Scientist: The surface this nanobody covers on ribosomal RNA small subunit methyltransferase E is made of two helical stretches and their neighbouring loops.

The target sequence is: MSASLLRSDEIPDDGGRLVISGPEGKHGAAALRLKPGEGILVGDGAGVLAECEVVSAAGSEVEVVVRSRTEHQAPRPSVTIVQALPKSERSELAVDLATEAGADEIIPWQADRCISRWTGGKDKADKGRQKWQNAARAAAKQARRAFEPPIGELVDTKTLTGMVADWANTSSAVIVLHEEESRAFTDLVANAVGEGIERIVLVVGPEGGVAEHEIEALREAGATPALLGPEVLRTSTAAAVALGAIGALTARWPSSRG

The starting nanobody is: QVQLVESGGGLVQAGGSLRLSCAASGSTDDTLLMGWYRQAPGKQRELVATIIRGVLKNYADSVKGRFTISRDNAKNTVYLQMNSLKPEDTAVYYCRHVAVEGGYEFDYWGQGTQVTVSS

Computed backbone of the complex, before any changes:
Amino acid sequence: MSASLLRSDEIPDDGGRLVISGPEGKHGAAALRLKPGEGILVGDGAGVLAECEVVSAAGSEVEVVVRSRTEHQAPRPSVTIVQALPKSERSELAVDLATEAGADEIIPWQADRCISRWTGGKDKADKGRQKWQNAARAAAKQARRAFEPPIGELVDTKTLTGMVADWANTSSAVIVLHEEESRAFTDLVANAVGEGIERIVLVVGPEGGVAEHEIEALREAGATPALLGPEVLRTSTAAAVALGAIGALTARWPSSRG
Amino acid sequence: QVQLVESGGGLVQAGGSLRLSCAASGSTDDTLLMGWYRQAPGKQRELVATIIRGVLKNYADSVKGRFTISRDNAKNTVYLQMNSLKPEDTAVYYCRHVAVEGGYEFDYWGQGTQVTVSS
């Protein structure tokens, strides 16, 4: 089995000792039941992973010694997922799957055709965002990722359109996944690689699809609609499938030895 | 270190053909992209044709159906077959190779070869 991963914001150099406390320490001691001598990973969610050995685990604390500390580079190109809010029962699943597949950032989008709505008060959007961040953290730990993807603030289509226009002034490719397009997703990814694009932004619509006026506004701002593949995918799985295709076609995934 | 040497450029009449070759020397085990780019005087360098992961070919719209990219893995060489050449194809053509080592991209360019298409 892969070693468990615990979070800590500060991770010392090789040979250093670290006490993990609070809810994370309780998880390690009580839920994982870690024992002295066990190997674990400790990560800060910001690129540092350390192979550690448990010194003690009791109550709500786990003490470890760092055996090997590594600072990982962010994947290139980075991938930002703009995720239209799925139906409530599938909301965190979309985040879970995208995080496991390697998303570098996830931005919730209140698209016109979303069934779920986080509007109607700042508290509702904040609570939804926090549920998504909790899901991303759990999925990143389970996938042993060095980076936990941040969850952005909820955007509506007007705000998203402005962000797309801003991205157009950077080394970015913004792709809207849309089933009625003839332009193939893989062609857009290949072109992005050939042009040296540093960020890919994927816009994933709600179950009811992206409204025509939203497609046109995003296109005018610089986004390109594209067909991901021949199958019709649920909004909760589309980002993960697209991340797999990006991994295979970019430097994010190593190739087989020639 | 990867070094790229282009050959096959020259002067050709419109409607003619040329075949560019790019031989890569040096070691790399992980190649993301091999391809051809061109730059006409006073213009920005533009993508002409690329091969991603040795499999996925991509072409600029202006050359589709006329140009063919290919490679010979055994000789570590990439080719560009240019047919039905037009005066607007006149440019310096550059070979590009992107290697990936330890998760980092390493971008290599050749010196360029001149292609001139007279009408």

How is each mutation judged?

Colleague: Against the baseline, the best design so far. All structures and binding changes here are computed predictions, not laboratory measurements.

Scientist: The first round is L33D. The binder's L33, in CDR1, rests against the target's V193. Is the effect on affinity positive, negative, or null?

Colleague: Negative, by prediction. The variant has no reliable placement, so its contacts are unknown. A charged aspartate is probably a poor partner for nonpolar valine.

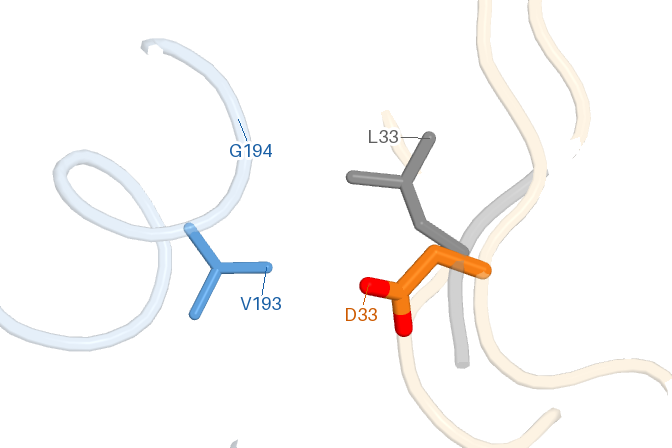
L33D overlaid on the baseline pose near target V193 and G194, with the old side chain gray, the new one orange and target residues blue. Dashes in these pictures mark polar contacts in a single prediction; the text counts only contacts that most of the models share.

Scientist: In CDR3, V100 touches the target's A251. Where does V100W land relative to the baseline?

Colleague: Below it in predicted binding, with no trustworthy bound arrangement. Tryptophan may be too bulky to fit against that target loop.

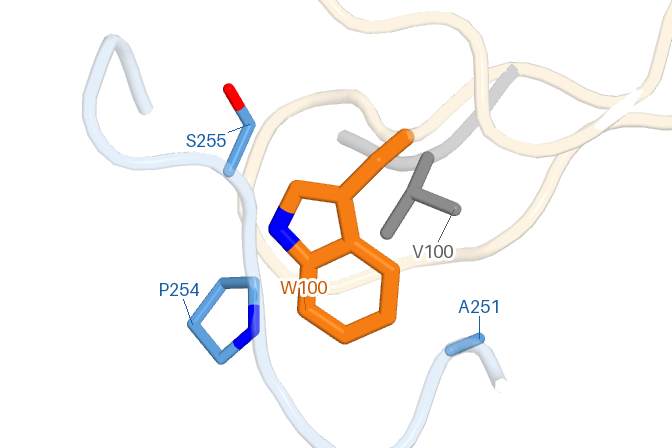
V100W with target A251, P254 and S255.

Scientist: L33S+R96E changes the leucine on target V193 and a framework arginine that hydrogen-bonds to the backbone of target G194. Should the pair be avoided?

Colleague: Yes, predicted binding drops, and the pose is uncertain. Serine offers less nonpolar surface, and glutamate cannot donate arginine's hydrogen bond. Either loss could be responsible.

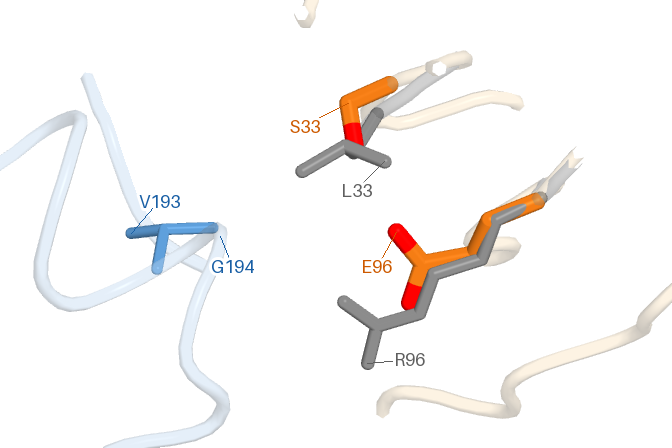
L33S+R96E overlaid on the baseline pose near target V193 and G194.

Scientist: CDR3's Y104 lies against the target's Q73. Compared with the baseline, does Y104N improve binding?

Colleague: No, computed binding declines. No dependable pose emerges, but asparagine presumably cannot replace the broad packing surface of an aromatic ring.

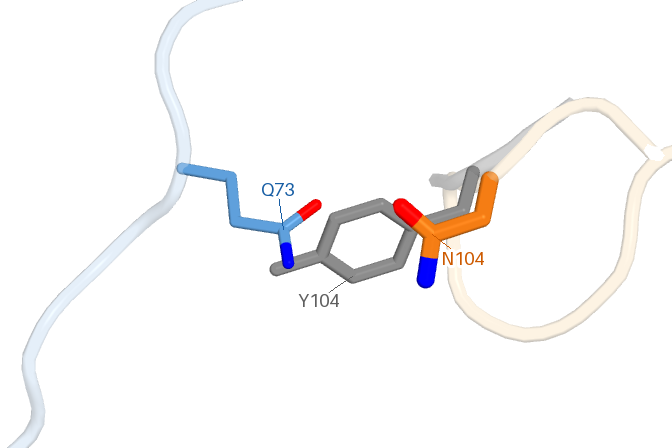
Y104N with target Q73.

Scientist: Its neighbour E105 forms a salt bridge with target R76 and touches A251. Should E105Q bind worse than the baseline?

Colleague: No, it is predicted to bind about the same. Glutamine keeps the A251 contact and loses the salt bridge, suggesting that the charge pair adds little. The starting design remains the baseline.

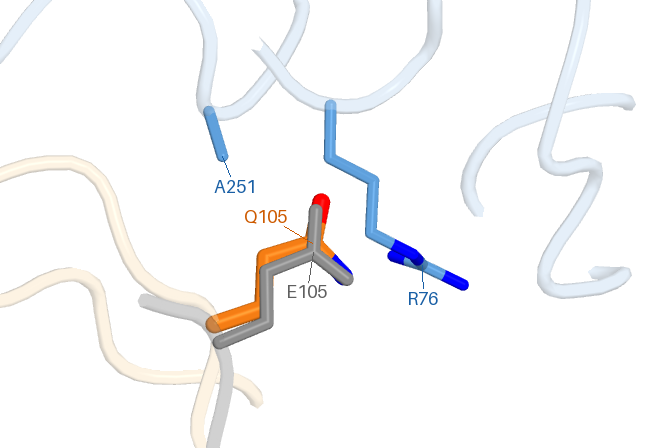
E105Q with target R76 and A251.

Scientist: In CDR2, I52 nestles among the target's A190, V193 and L249. Is the effect of I52R positive, negative, or null?

Colleague: Negative in the prediction, which cannot place the variant with confidence. Those residues form a hydrophobic patch spanning both helices, where burying a long, charged arginine is likely costly.

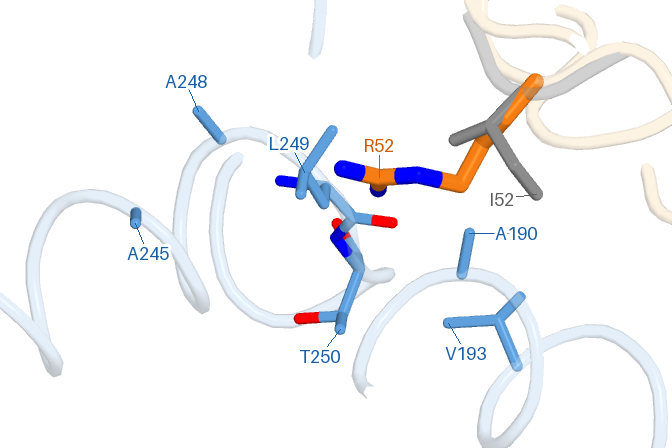
I52R overlaid on the baseline pose near target A190, V193 and L249.

Scientist: Also in CDR2, L56 leans on the target's L249. Where does L56W land?

Colleague: On par in predicted binding, so it is not kept. Tryptophan still touches L249, while the binder's D30 loses a hydrogen bond to target S255. The larger side chain finds no new partner, so size alone seems to offer little.

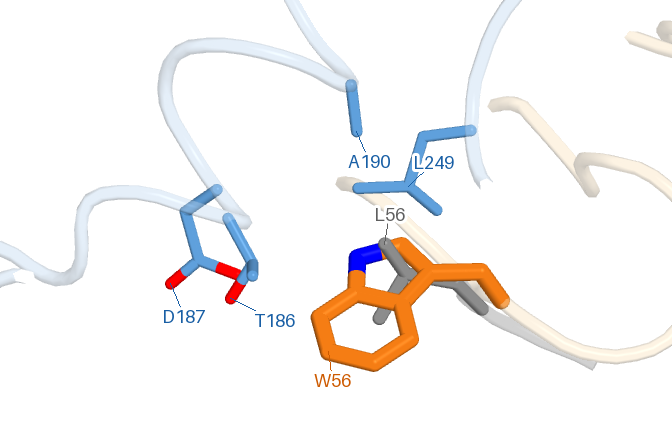
L56W with target T186, D187, A190 and L249.

Scientist: E101, in CDR3, has no consistent contact with the target. Should E101Y be avoided?

Colleague: No, it boosts predicted binding and joins the baseline. Tyrosine makes no lasting contact either, and the binder's R53 loses its hydrogen bond to target S255. The contacts do not explain this gain.

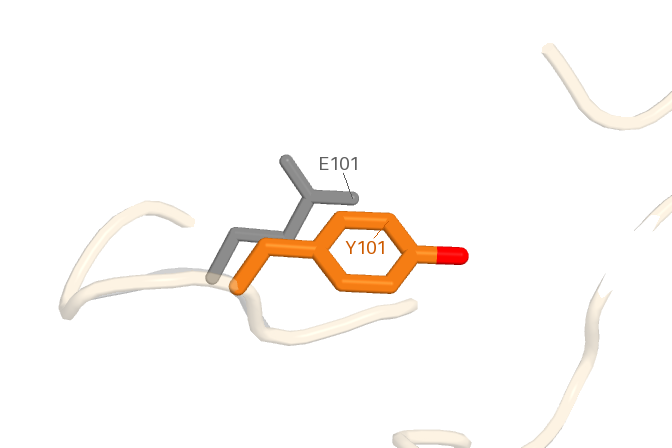
E101Y, with no target residue close enough to be drawn.

Scientist: Next along the loop, G102 also lacks a regular target partner. Does G102R improve on the baseline that now carries E101Y?

Colleague: No, modelled binding is on a par, and glycine stays. Arginine forms no stable contact, which may be why the change matters so little.

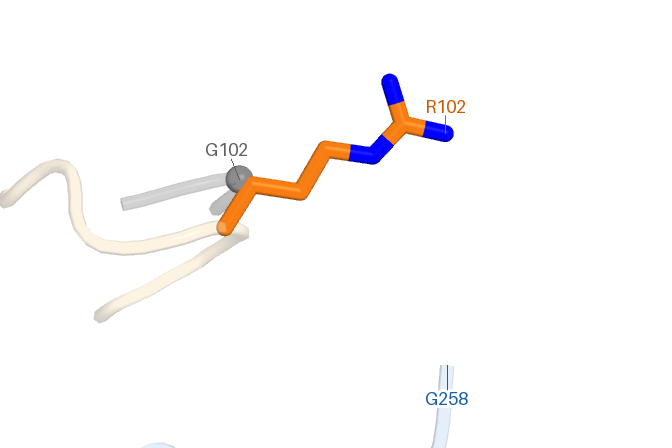
G102R with target G258.

Scientist: In this baseline, the binder's L56 touches target A190 and L249, and its R96 bonds to the backbone of target G194. Should L56F+R96H bind worse?

Colleague: Yes, far worse by prediction, with no credible pose. Histidine may be too short to reach G194. Since position 56 tolerates tryptophan, R96H is the likelier cause, but neither mutation is tried alone.

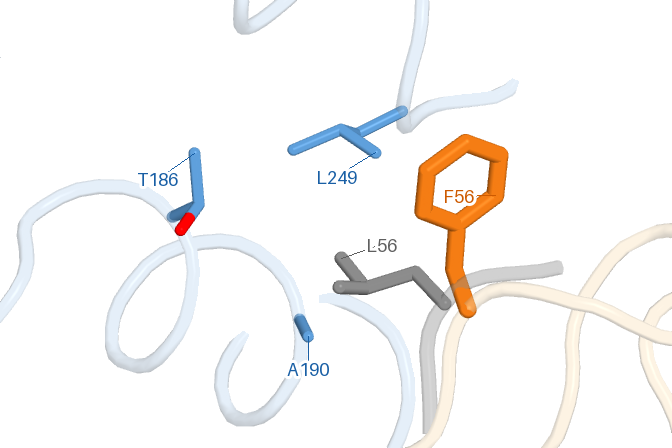
L56F overlaid on the baseline pose near target T186, A190 and L249.

Scientist: R53I+L56S changes that same leucine and CDR2's R53, which hydrogen-bonds to the target backbone at A248, T250 and W253. Is the effect positive, negative, or null?

Colleague: Strongly negative for predicted affinity, and the binder's position is unresolved. An isoleucine side chain cannot donate hydrogen bonds, and serine would cover less of the hydrophobic patch. Both may contribute, in unknown shares.

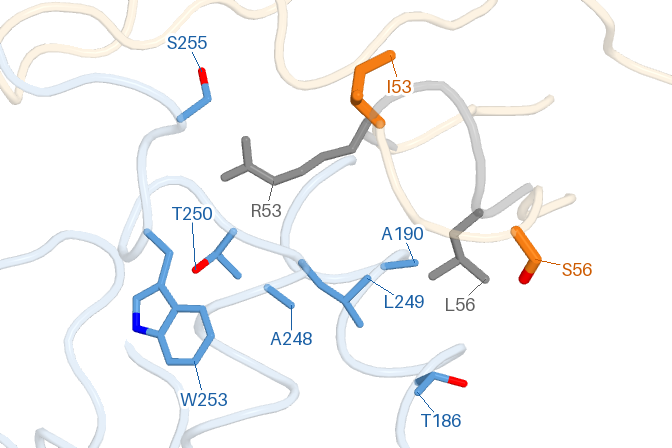
R53I+L56S overlaid on the baseline pose near target A190, A248, L249, T250 and W253.

Scientist: Back in CDR1, D30 hydrogen-bonds to the target's S255. Where does D30G land relative to the baseline?

Colleague: Level with it in computed binding, so aspartate stays. Glycine only grazes S255, but the binder's R53 regains its bond to that serine, perhaps offsetting the loss.

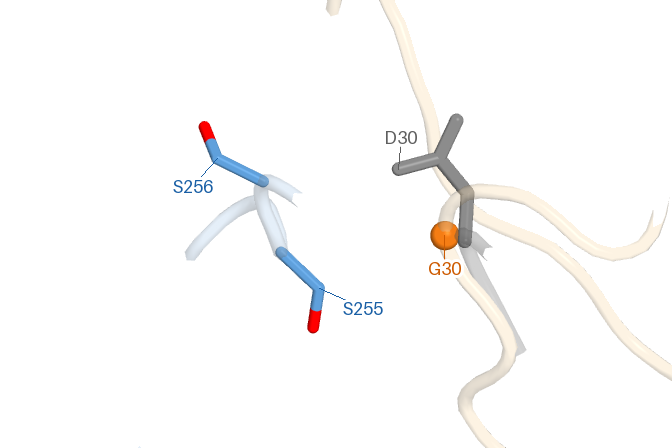
D30G with target S255 and S256.

Scientist: L56Y+V100L replaces the CDR2 leucine on target A190 and L249 and the CDR3 valine on target A251. Should this pair be avoided?

Colleague: No, predicted binding rises, and both are carried forward. Y56 keeps leucine's contacts, adds packing against target T186 and D187, and hydrogen-bonds to both, including the backbone of D187. L100 still rests on A251. Tyrosine plausibly suits this spot because its ring covers the nonpolar patch while its hydroxyl reaches the polar rim, though the gain cannot be assigned to either mutation alone.

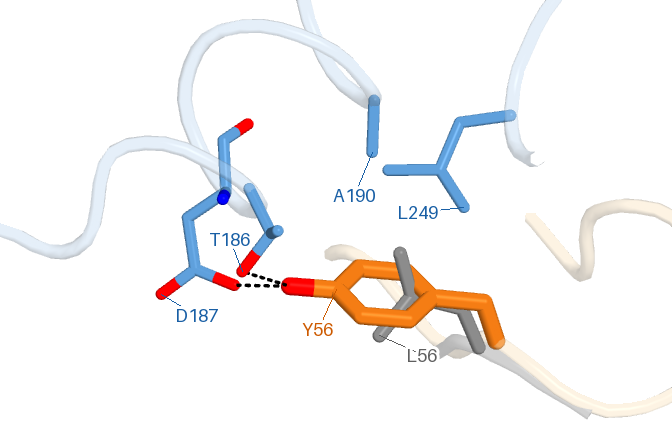
L56Y with target T186, D187, A190 and L249.

Scientist: Nearby in CDR2, N58 touches the target's A190. Compared with the updated baseline, does N58Y improve binding?

Colleague: Yes, predicted binding improves, and the mutation is kept. Y58 lies across target D187, A190 and N191 and hydrogen-bonds to N191. Its ring probably helps by covering more of the helix while still offering a polar group.

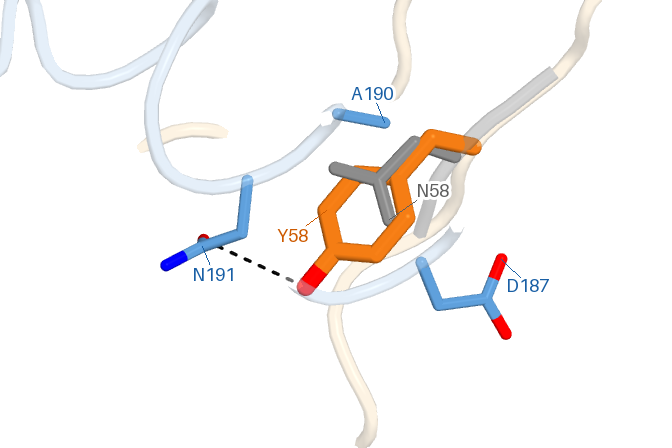
N58Y with target D187, A190 and N191.

Scientist: Which design is best overall?

Colleague: The one carrying L56Y+N58Y+V100L+E101Y. It is predicted to bind far better than the start, with a confidently modelled interface.

Its sequence is: QVQLVESGGGLVQAGGSLRLSCAASGSTDDTLLMGWYRQAPGKQRELVATIIRGVYKYYADSVKGRFTISRDNAKNTVYLQMNSLKPEDTAVYYCRHVALYGGYEFDYWGQGTQVTVSS

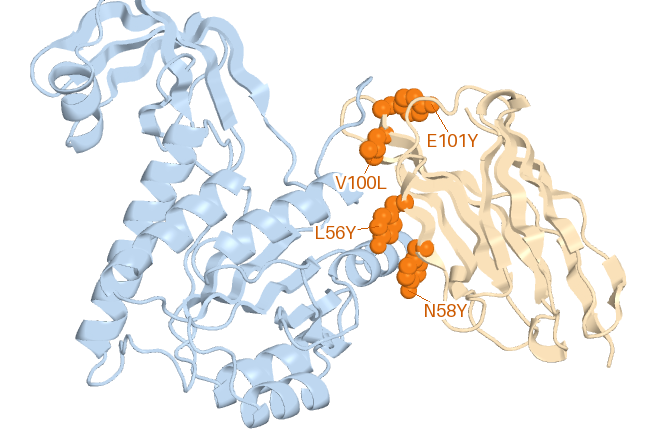
The whole final complex, with the target pale blue, the binder pale orange and the side chains of L56Y+N58Y+V100L+E101Y as orange spheres.

Scientist: So what does this target want from a binder?

Colleague: The predictions favor a nonpolar centre surrounded by hydrogen bonds. The binder's L33 and I52 cover the target's patch of A190, V193 and L249, while tyrosines at binder positions 56 and 58 extend toward the target's polar T186, D187 and N191. They also favor keeping the binder's R53 and R96, long donors that reach the target backbone, although the evidence for both comes from paired mutations. The binder's L32, Y37 and L47 make contacts too, but are never varied.

In CDR3, they favor a modest aliphatic side chain at 100 against target A251, tyrosine at 104 against target Q73 and, for unclear reasons, tyrosine at 101. The charges on the binder's D30 and E105 appear dispensable. The changes to avoid, as modelled, are putting a charge at 33 or 52, crowding 100 with tryptophan, and trading the ring at 104 for a small polar group.